Biochemist: The target is a type II toxin-antitoxin system HicB family antitoxin from the Patescibacteria group, possibly just one domain of it.

Target sequence: MKRSASVSVYEYHVPISVTSLSDGGFLARCTKLQGCLAEGASLSDAVSNCLNVAKHLIDLRREEGMTIPLSKKAYTGSMRTFVFSLPLPYQFS

Starting nanobody, numbered sequentially along the chain: QVQLQESGGGLVQAGGSLRLSCAASGISFIVIISAWYRQTPGKQRERIAIIILGGAIYYVDSVKGRFTISRDDAKNTMYLQMNSLIPEDTAVYYCNLLASVRRKLGDFWGRGTQVTVSS

Here is the predicted structure of the unmutated complex.
């Protein structure tokens, strides 16, 4: 008997604001998740770091049975390939 | 590097109280998640209390109403006030931080402090 595997993947919408800092860096924040902020040396680094923090906060909320106050889209089924279109803010030097 | 040091553990009679401290030291870090875990021999560590940057706090049911987590940001110190202790609270208690050091996230652990509750 073959085991059937299904994979549930969620795409959370993480609204991020980015502010330039006086030292030349950037601060990214998602106000919908308390504690979701990160700095980066570039705009894209700050966004990437902030998404990493968001992932940890989502993990924690799921583990503890807490509400995740973010819009989400589910990709469910037996597919092995998922396609995402993601914005990438980027600053040309 | 963030280094964590727990203190305040010891032996206490059932019904008593203890206050655990976890002092964090290091250069240029921002704490995102502060947590207390406990572990009895032969069992996995259990996360019992959490405080998230900005002040959101959560407890497992077995300690809710008896334990209080708090943070003093000026001292980079986290606390666990443990009241109405019962023998089932006997464990090694660990502090844990998810913190950003030099713009990279890291998971940091203390060495643990023994709490023993006698009946």

Structural biologist: All structures and outcomes here come from computation, not from experiment.

Biochemist: The first step is I33→L in the binder's CDR1, where isoleucine rests against the target's L57 and L60. Is that favourable or unfavourable for binding?

Structural biologist: Neither; the prediction looks neutral, so the starting design remains the incumbent. Leucine only grazes target H56 and L57. Binder I52 picks up L57, while binder I50 loses E64 and L105 loses H56. These shifts may roughly cancel.

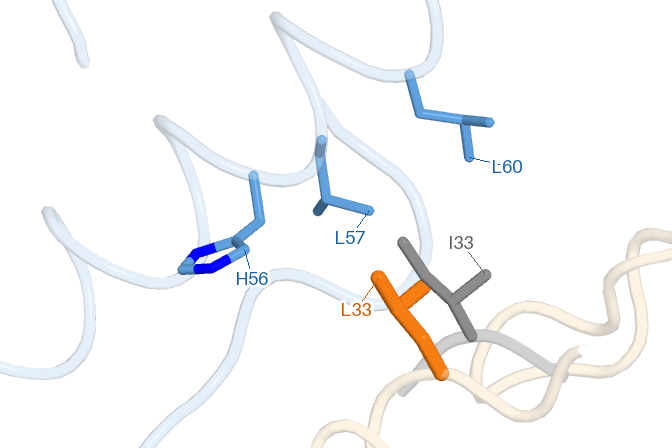
Binder I33→L beside target H56, L57 and L60, with the old side chain gray, the new one orange and target residues blue. The close-ups each come from a single predicted structure, whose polar contacts are dashed; the text goes by what most predictions agree on, which may be fewer bonds.

Biochemist: Next door, I32 only brushes the target's G35, L37, V53 and L57. How would I32→H change engagement?

Structural biologist: It is predicted to strengthen engagement, and this becomes the incumbent. Histidine hydrogen-bonds to the backbone of target L37 and lies against V53, though binder L105 loses H56. The ring probably suits a spot offering both exposed backbone and a nonpolar surface.

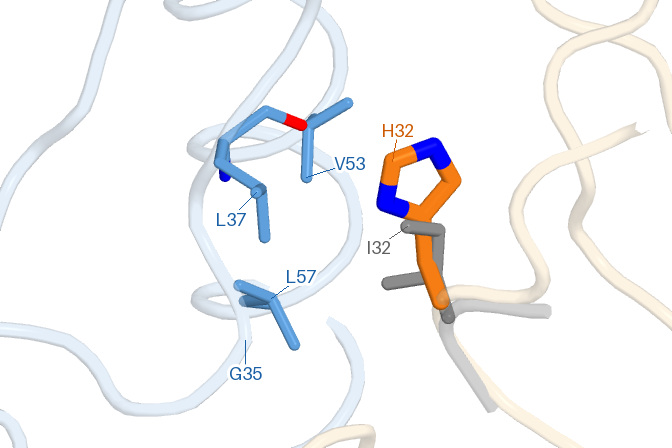
Binder I32→H with target G35, L37, V53 and L57.

Biochemist: In CDR2, I52 contacts target Q34 and L60. Does I52→V weaken binding?

Structural biologist: Yes, in the prediction it does, so I52 stays. Valine makes only glancing contact with target Q34, G35, L57 and L60. One carbon shorter, it probably cannot fill the space.

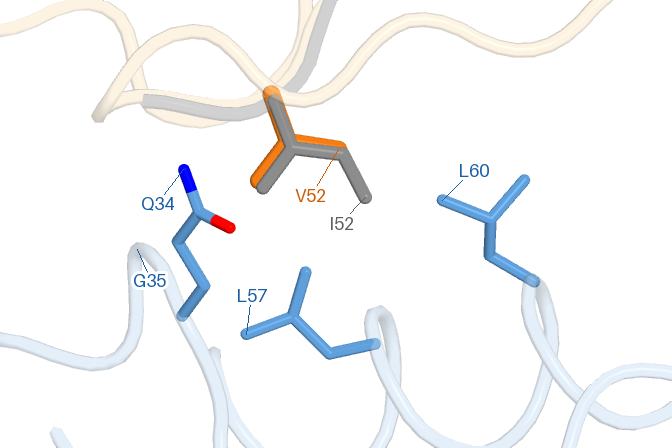
Binder I52→V with target Q34, G35, L57 and L60.

Biochemist: A56, also in CDR2, just reaches target Q34. Does A56→T compromise binding relative to the incumbent?

Structural biologist: No, it's a predicted improvement, and we carry it forward. Threonine hydrogen-bonds to Q34, which alanine's methyl group cannot do, and that plausibly helps anchor the loop. Binder H32 now bonds to the backbone of target G35, and L105 regains H56.

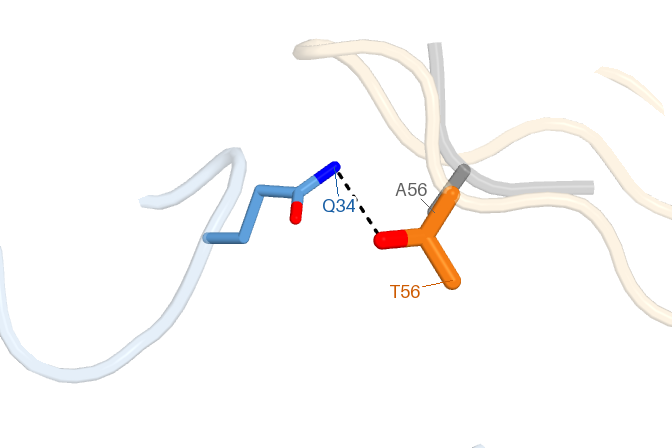
Binder A56→T with target Q34.

Biochemist: L105 in CDR3 lies against the target's helical N52, V53 and H56. How does L105→G alter the interaction?

Structural biologist: The predicted interaction is greatly diminished, and the incumbent stands. The variant cannot be placed reliably on the target. Glycine removes the nonpolar side chain covering that helix and may also loosen the loop.

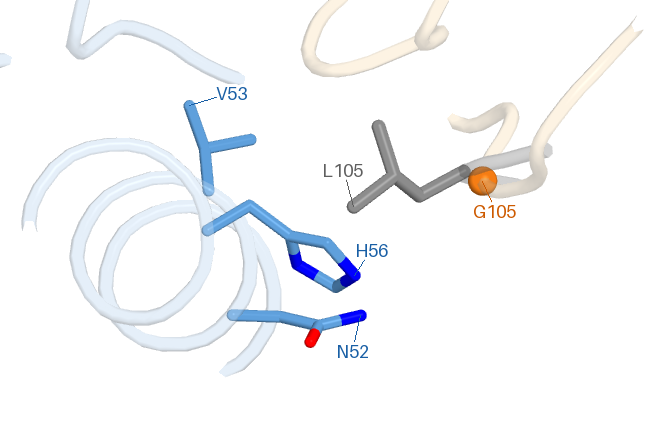
Binder L105→G, laid onto the earlier design's pose, with target N52, V53 and H56.

Biochemist: G54 in CDR2 skims target Q34. Does the G54→S variant bind less or more avidly?

Structural biologist: Much less avidly, by prediction, so glycine stays. Serine contacts Q34, and CDR1 rearranges: I30 gains target E39, H32 gains A38 and moves its bond from G35 to L37, and I33 loses L57 and L60. Perhaps a side chain here nudges the binder off that leucine patch.

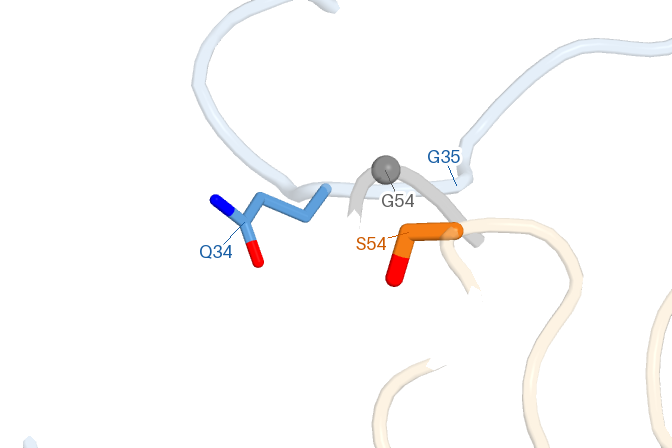
Binder G54→S with target Q34 and G35.

Biochemist: Now L53→S with T56→H. Binder L53 lies against target G35 and L37 and makes backbone hydrogen bonds to Q34 and G35, while T56 bonds to Q34. Is the pair favourable?

Structural biologist: Unfavourable, as modelled, and neither edit is kept. Serine retains only the backbone bond to G35, and histidine contacts target M66 instead of Q34. Lost nonpolar contact and lost bonds to Q34 could both matter; I can't separate them.

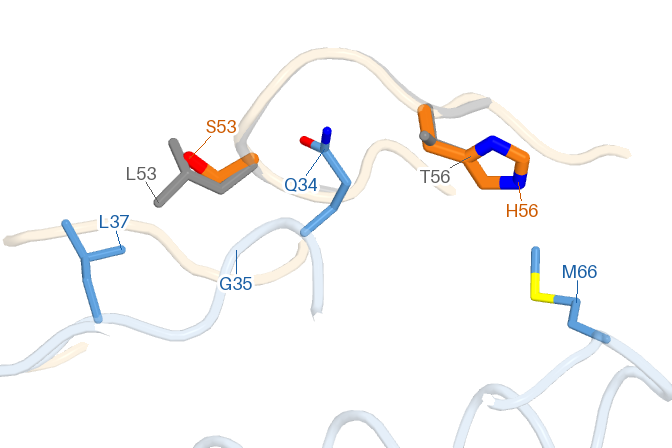
Binder L53→S and T56→H with target Q34, G35, L37 and M66.

Biochemist: How would L105→Q change engagement, given the leucine's contacts with target N52, V53 and H56?

Structural biologist: It sharply weakens predicted engagement, so leucine remains. Glutamine hydrogen-bonds to N52 but gives up the close fit against the helix, and binder H32 loses its bond to G35. A polar bond seems a poor substitute for hydrophobic cover here.

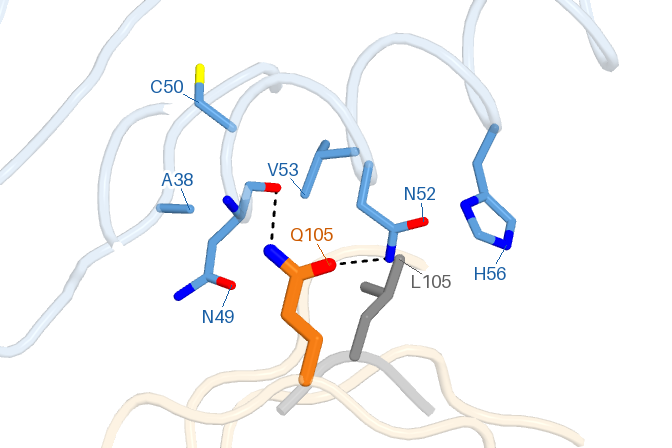
Binder L105→Q with target A38, N49, C50, N52, V53 and H56.

Biochemist: Take H32→Q with L105→G. Binder H32 bonds to target G35's backbone and touches V53; L105 covers N52, V53 and H56. Does this weaken binding?

Structural biologist: Yes, severely in the prediction, and both edits are dropped. The pose shifts: glutamine bonds to target L37's backbone and keeps V53, while glycine's backbone bonds to N49. Binder I52 gains L57 and L98 gains V53, but I33 loses L60. L105→G was very costly alone, so it could account for this.

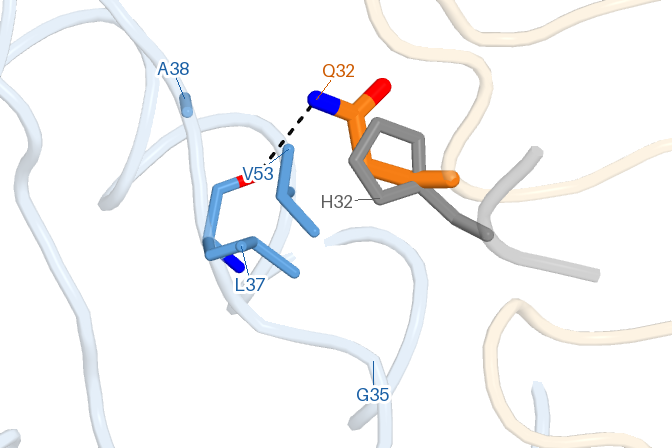
Binder H32→Q with target G35, L37, A38 and V53.

Biochemist: Binder I33 touches target L57 and L60, and I52 touches Q34 and L60. Does I33→V with I52→S compromise binding?

Structural biologist: Yes, the computed penalty is large, and the incumbent holds. No dependable pose emerges. Both edits shrink side chains around L60, which may leave it poorly covered, but this step can't apportion the loss.

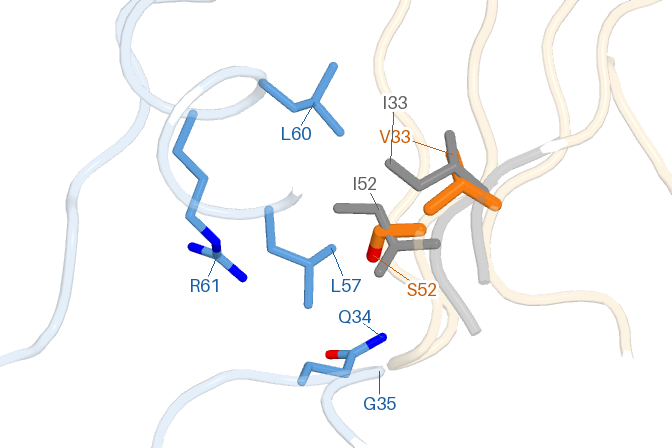
Binder I52→S and I33→V, laid onto the earlier design's pose, with target Q34, G35, L57, L60 and R61.

Biochemist: How does H32→Q alone alter the interaction, replacing the histidine that meets target G35 and V53?

Structural biologist: The modelled interaction is diminished, so we keep histidine. Glutamine still touches V53 and bonds to target L37's backbone. Binder I30 gains E39, while L105 loses H56. Histidine showed similar contacts earlier, so they don't explain the drop well; its rigid ring may simply fit better.

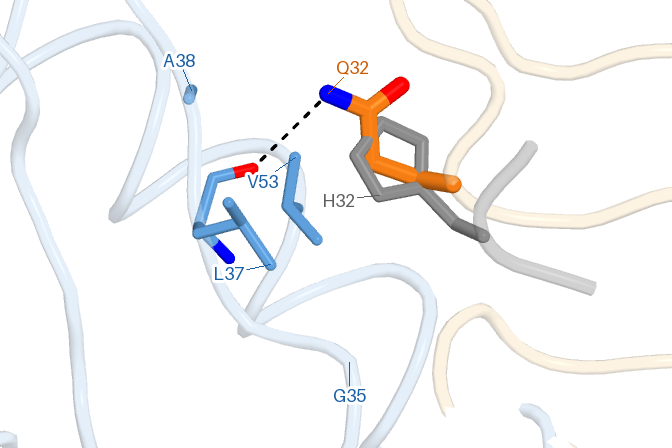
Binder H32→Q with target G35, L37, A38 and V53.

Biochemist: G55 in CDR2 lightly touches target Q34. Is the G55→H variant a less or more avid binder?

Structural biologist: Less avid, according to the prediction, and it is set aside. The new histidine finds no lasting partner. Binder H32 gains contact with target L37, but L53 loses its backbone bond to Q34. Glycine may permit a loop shape that supports that bond.

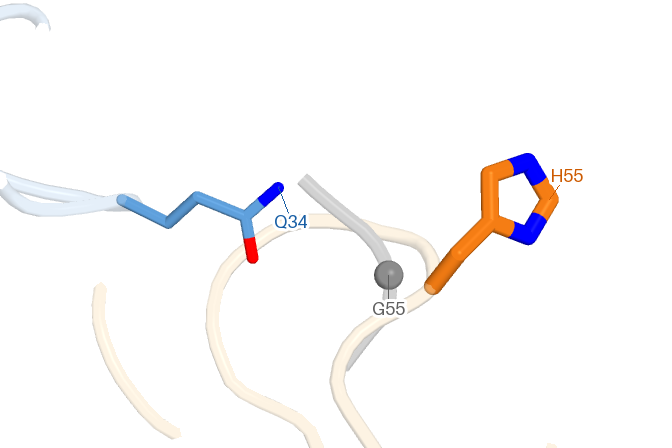
Binder G55→H with target Q34.

Biochemist: Y58 in CDR2 rests against target M66, and L105 against N52, V53 and H56. Is Y58→F with L105→G favourable or unfavourable?

Structural biologist: It is predicted to be strongly unfavourable, so the incumbent is unchanged. The complex has no trustworthy arrangement. That also happened with L105→G alone, so we learn little about the tyrosine's hydroxyl.

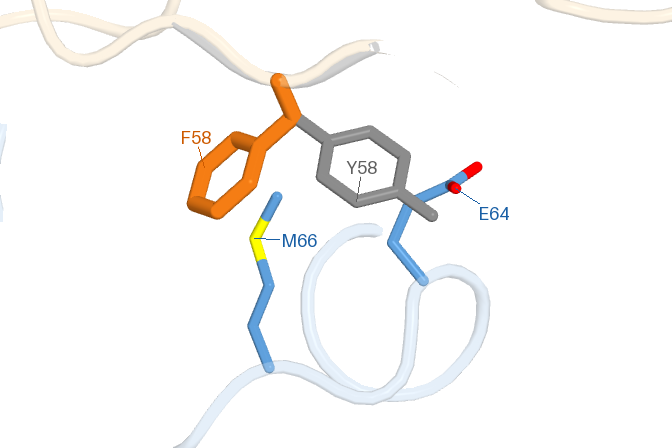
Binder Y58→F, laid onto the earlier design's pose, with target E64 and M66.

Biochemist: How would I52→S by itself change engagement, where isoleucine meets target Q34 and L60?

Structural biologist: It greatly weakens modelled engagement and isn't adopted. The binder's placement becomes uncertain. Small, polar serine presumably covers L60 even less well than valine, and this edit could suffice to explain the result with I33→V.

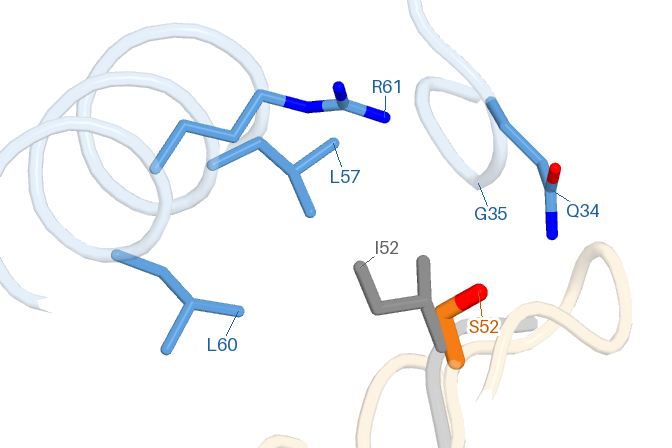
Binder I52→S, laid onto the earlier design's pose, with target Q34, G35, L57, L60 and R61.

Biochemist: In CDR1, I30 grazes target E39, while H32 bonds to G35's backbone and touches V53. Does I30→S with H32→K weaken binding?

Structural biologist: Yes, predicted binding falls steeply, and we keep neither. There is no reliable pose to inspect. A charged, flexible lysine may sit badly beside V53, but neither edit is isolated here.

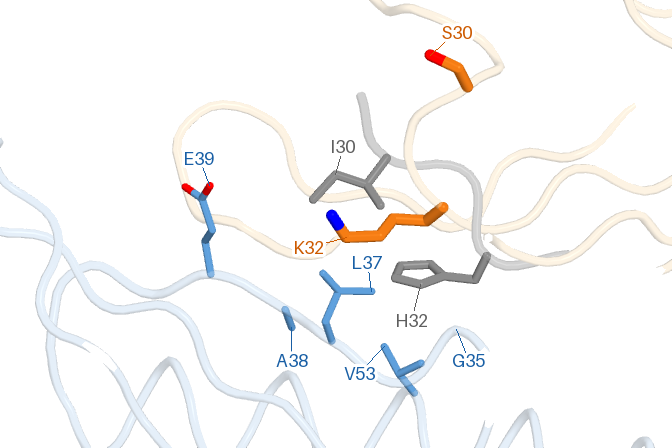
Binder H32→K and I30→S with target G35, L37, A38, E39 and V53.

Biochemist: In CDR3, L98 contacts target H56, and L105 contacts N52, V53 and H56. Does L98→I with L105→I compromise binding?

Structural biologist: No, it roughly matches the incumbent in the prediction, without replacing it. I98 keeps H56, and I105 lies against target N49, N52 and V53. Binder I33 gains H56, while H32 loses its G35 bond. Preserving hydrophobic bulk seems enough to keep the helix covered.

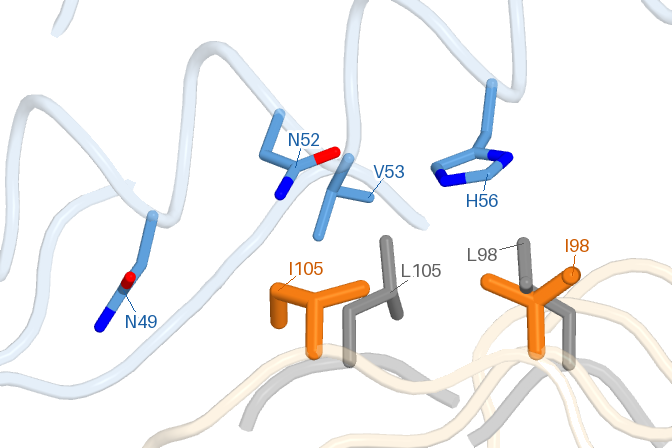
Binder L105→I and L98→I with target N49, N52, V53 and H56.

Biochemist: R103 in CDR3 forms salt bridges with target D23 and E39, lies along E39 and G40, and makes a backbone hydrogen bond to N49. L105 covers N52, V53 and H56. How does R103→N with L105→R alter the interaction?

Structural biologist: It is expected to be greatly diminished, so both edits are discarded. No convincing complex forms in the model. Asparagine cannot make salt bridges, and arginine brings charge where hydrophobic residues have fared best. Either could be responsible.

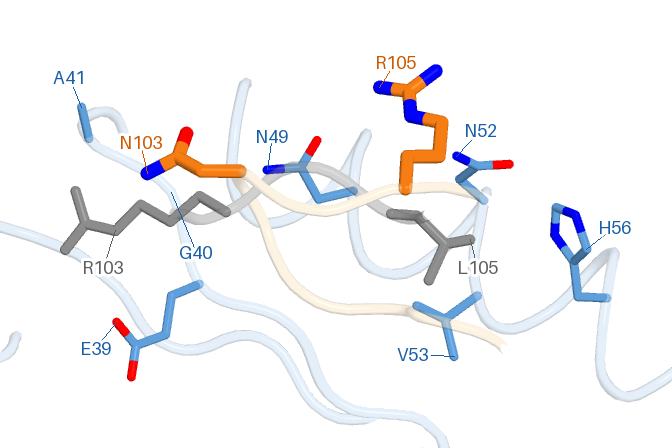
Binder R103→N and L105→R, laid onto the earlier design's pose, with target E39, G40, A41, N49, N52, V53 and H56.

Biochemist: With I52 against target Q34 and L60, does the I52→Y variant bind less or more avidly?

Structural biologist: Far less avidly, as computed, so isoleucine stays. The binder again has no well-defined position. Tyrosine is probably too bulky; alongside valine and serine, it suggests a space closely matched to isoleucine.

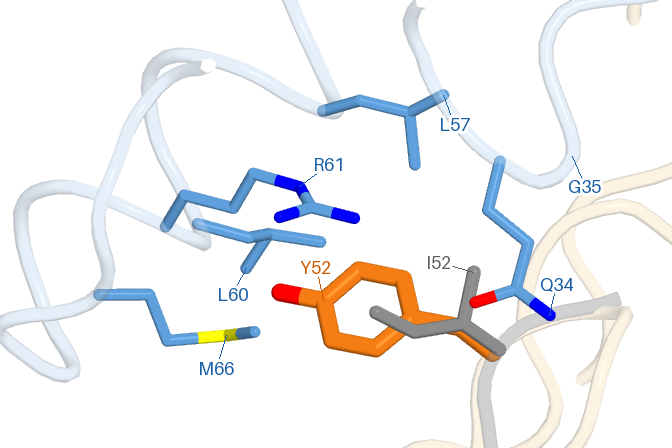
Binder I52→Y with target Q34, G35, L57, L60, R61 and M66.

Biochemist: Binder I30 brushes target E39, and I33 rests against L57 and L60. Is I30→S with I33→L favourable or unfavourable?

Structural biologist: Favourable in the prediction, making this the incumbent. Serine has no persistent target contact, and leucine settles against H56, which binder L105 releases. Binder H32 moves its bond from G35 to L37 and gains A38, while I52 gains L57. CDR1 may seat better, but I can't credit either edit: I33→L alone was neutral in the starting design, and I30→S never appears alone.

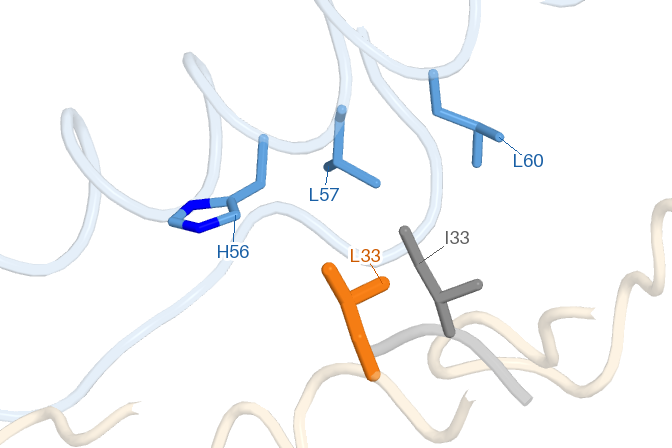
Binder I33→L with target H56, L57 and L60.

Biochemist: Which design is best overall?

Structural biologist: That one, carrying I30→S, I32→H, I33→L and A56→T. Its predicted binding is far better than the start's, though confidence in the modelled interface is only moderate.

Final sequence: QVQLQESGGGLVQAGGSLRLSCAASGISFSVHLSAWYRQTPGKQRERIAIIILGGTIYYVDSVKGRFTISRDDAKNTMYLQMNSLIPEDTAVYYCNLLASVRRKLGDFWGRGTQVTVSS

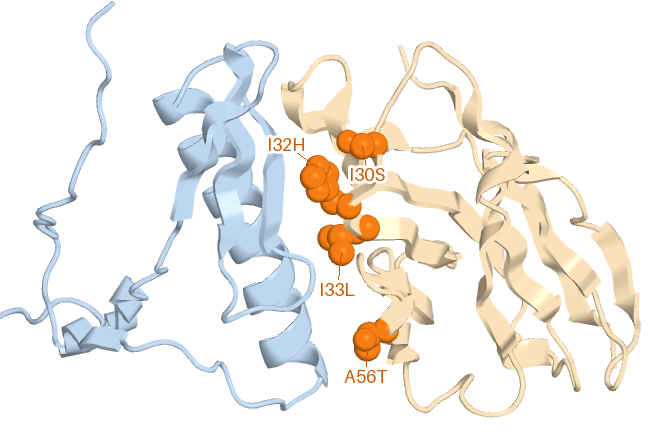
The whole final complex, with the target pale blue, the binder pale orange and side chains that differ from the start as orange spheres.

Biochemist: So what does this target want from a binder?

Structural biologist: The predictions favour hydrophobic cover along the target's helical surface from N52 to L60. Binder position 52 does best with isoleucine, and 105 with leucine, though isoleucine at both 98 and 105 is tolerated. Binder L33 and L98 meet target H56, I50 meets L60, and Y58 reaches L60, E64 and M66.

Around the target's Q34 to A38, they favour well-placed hydrogen bonds: histidine at binder position 32 for the exposed backbone, threonine at 56 for Q34, and the backbone of L53, a residue that also lies against G35 and L37. Binder R103 pairs with target D23 and E39, and framework R47 with E63 and E64, although neither arginine is tested alone.

They argue against shrinking or greatly enlarging the binder's residue 52, putting glycine or a polar side chain at 105, and replacing the glycines at 54 and 55, at least with serine and histidine respectively.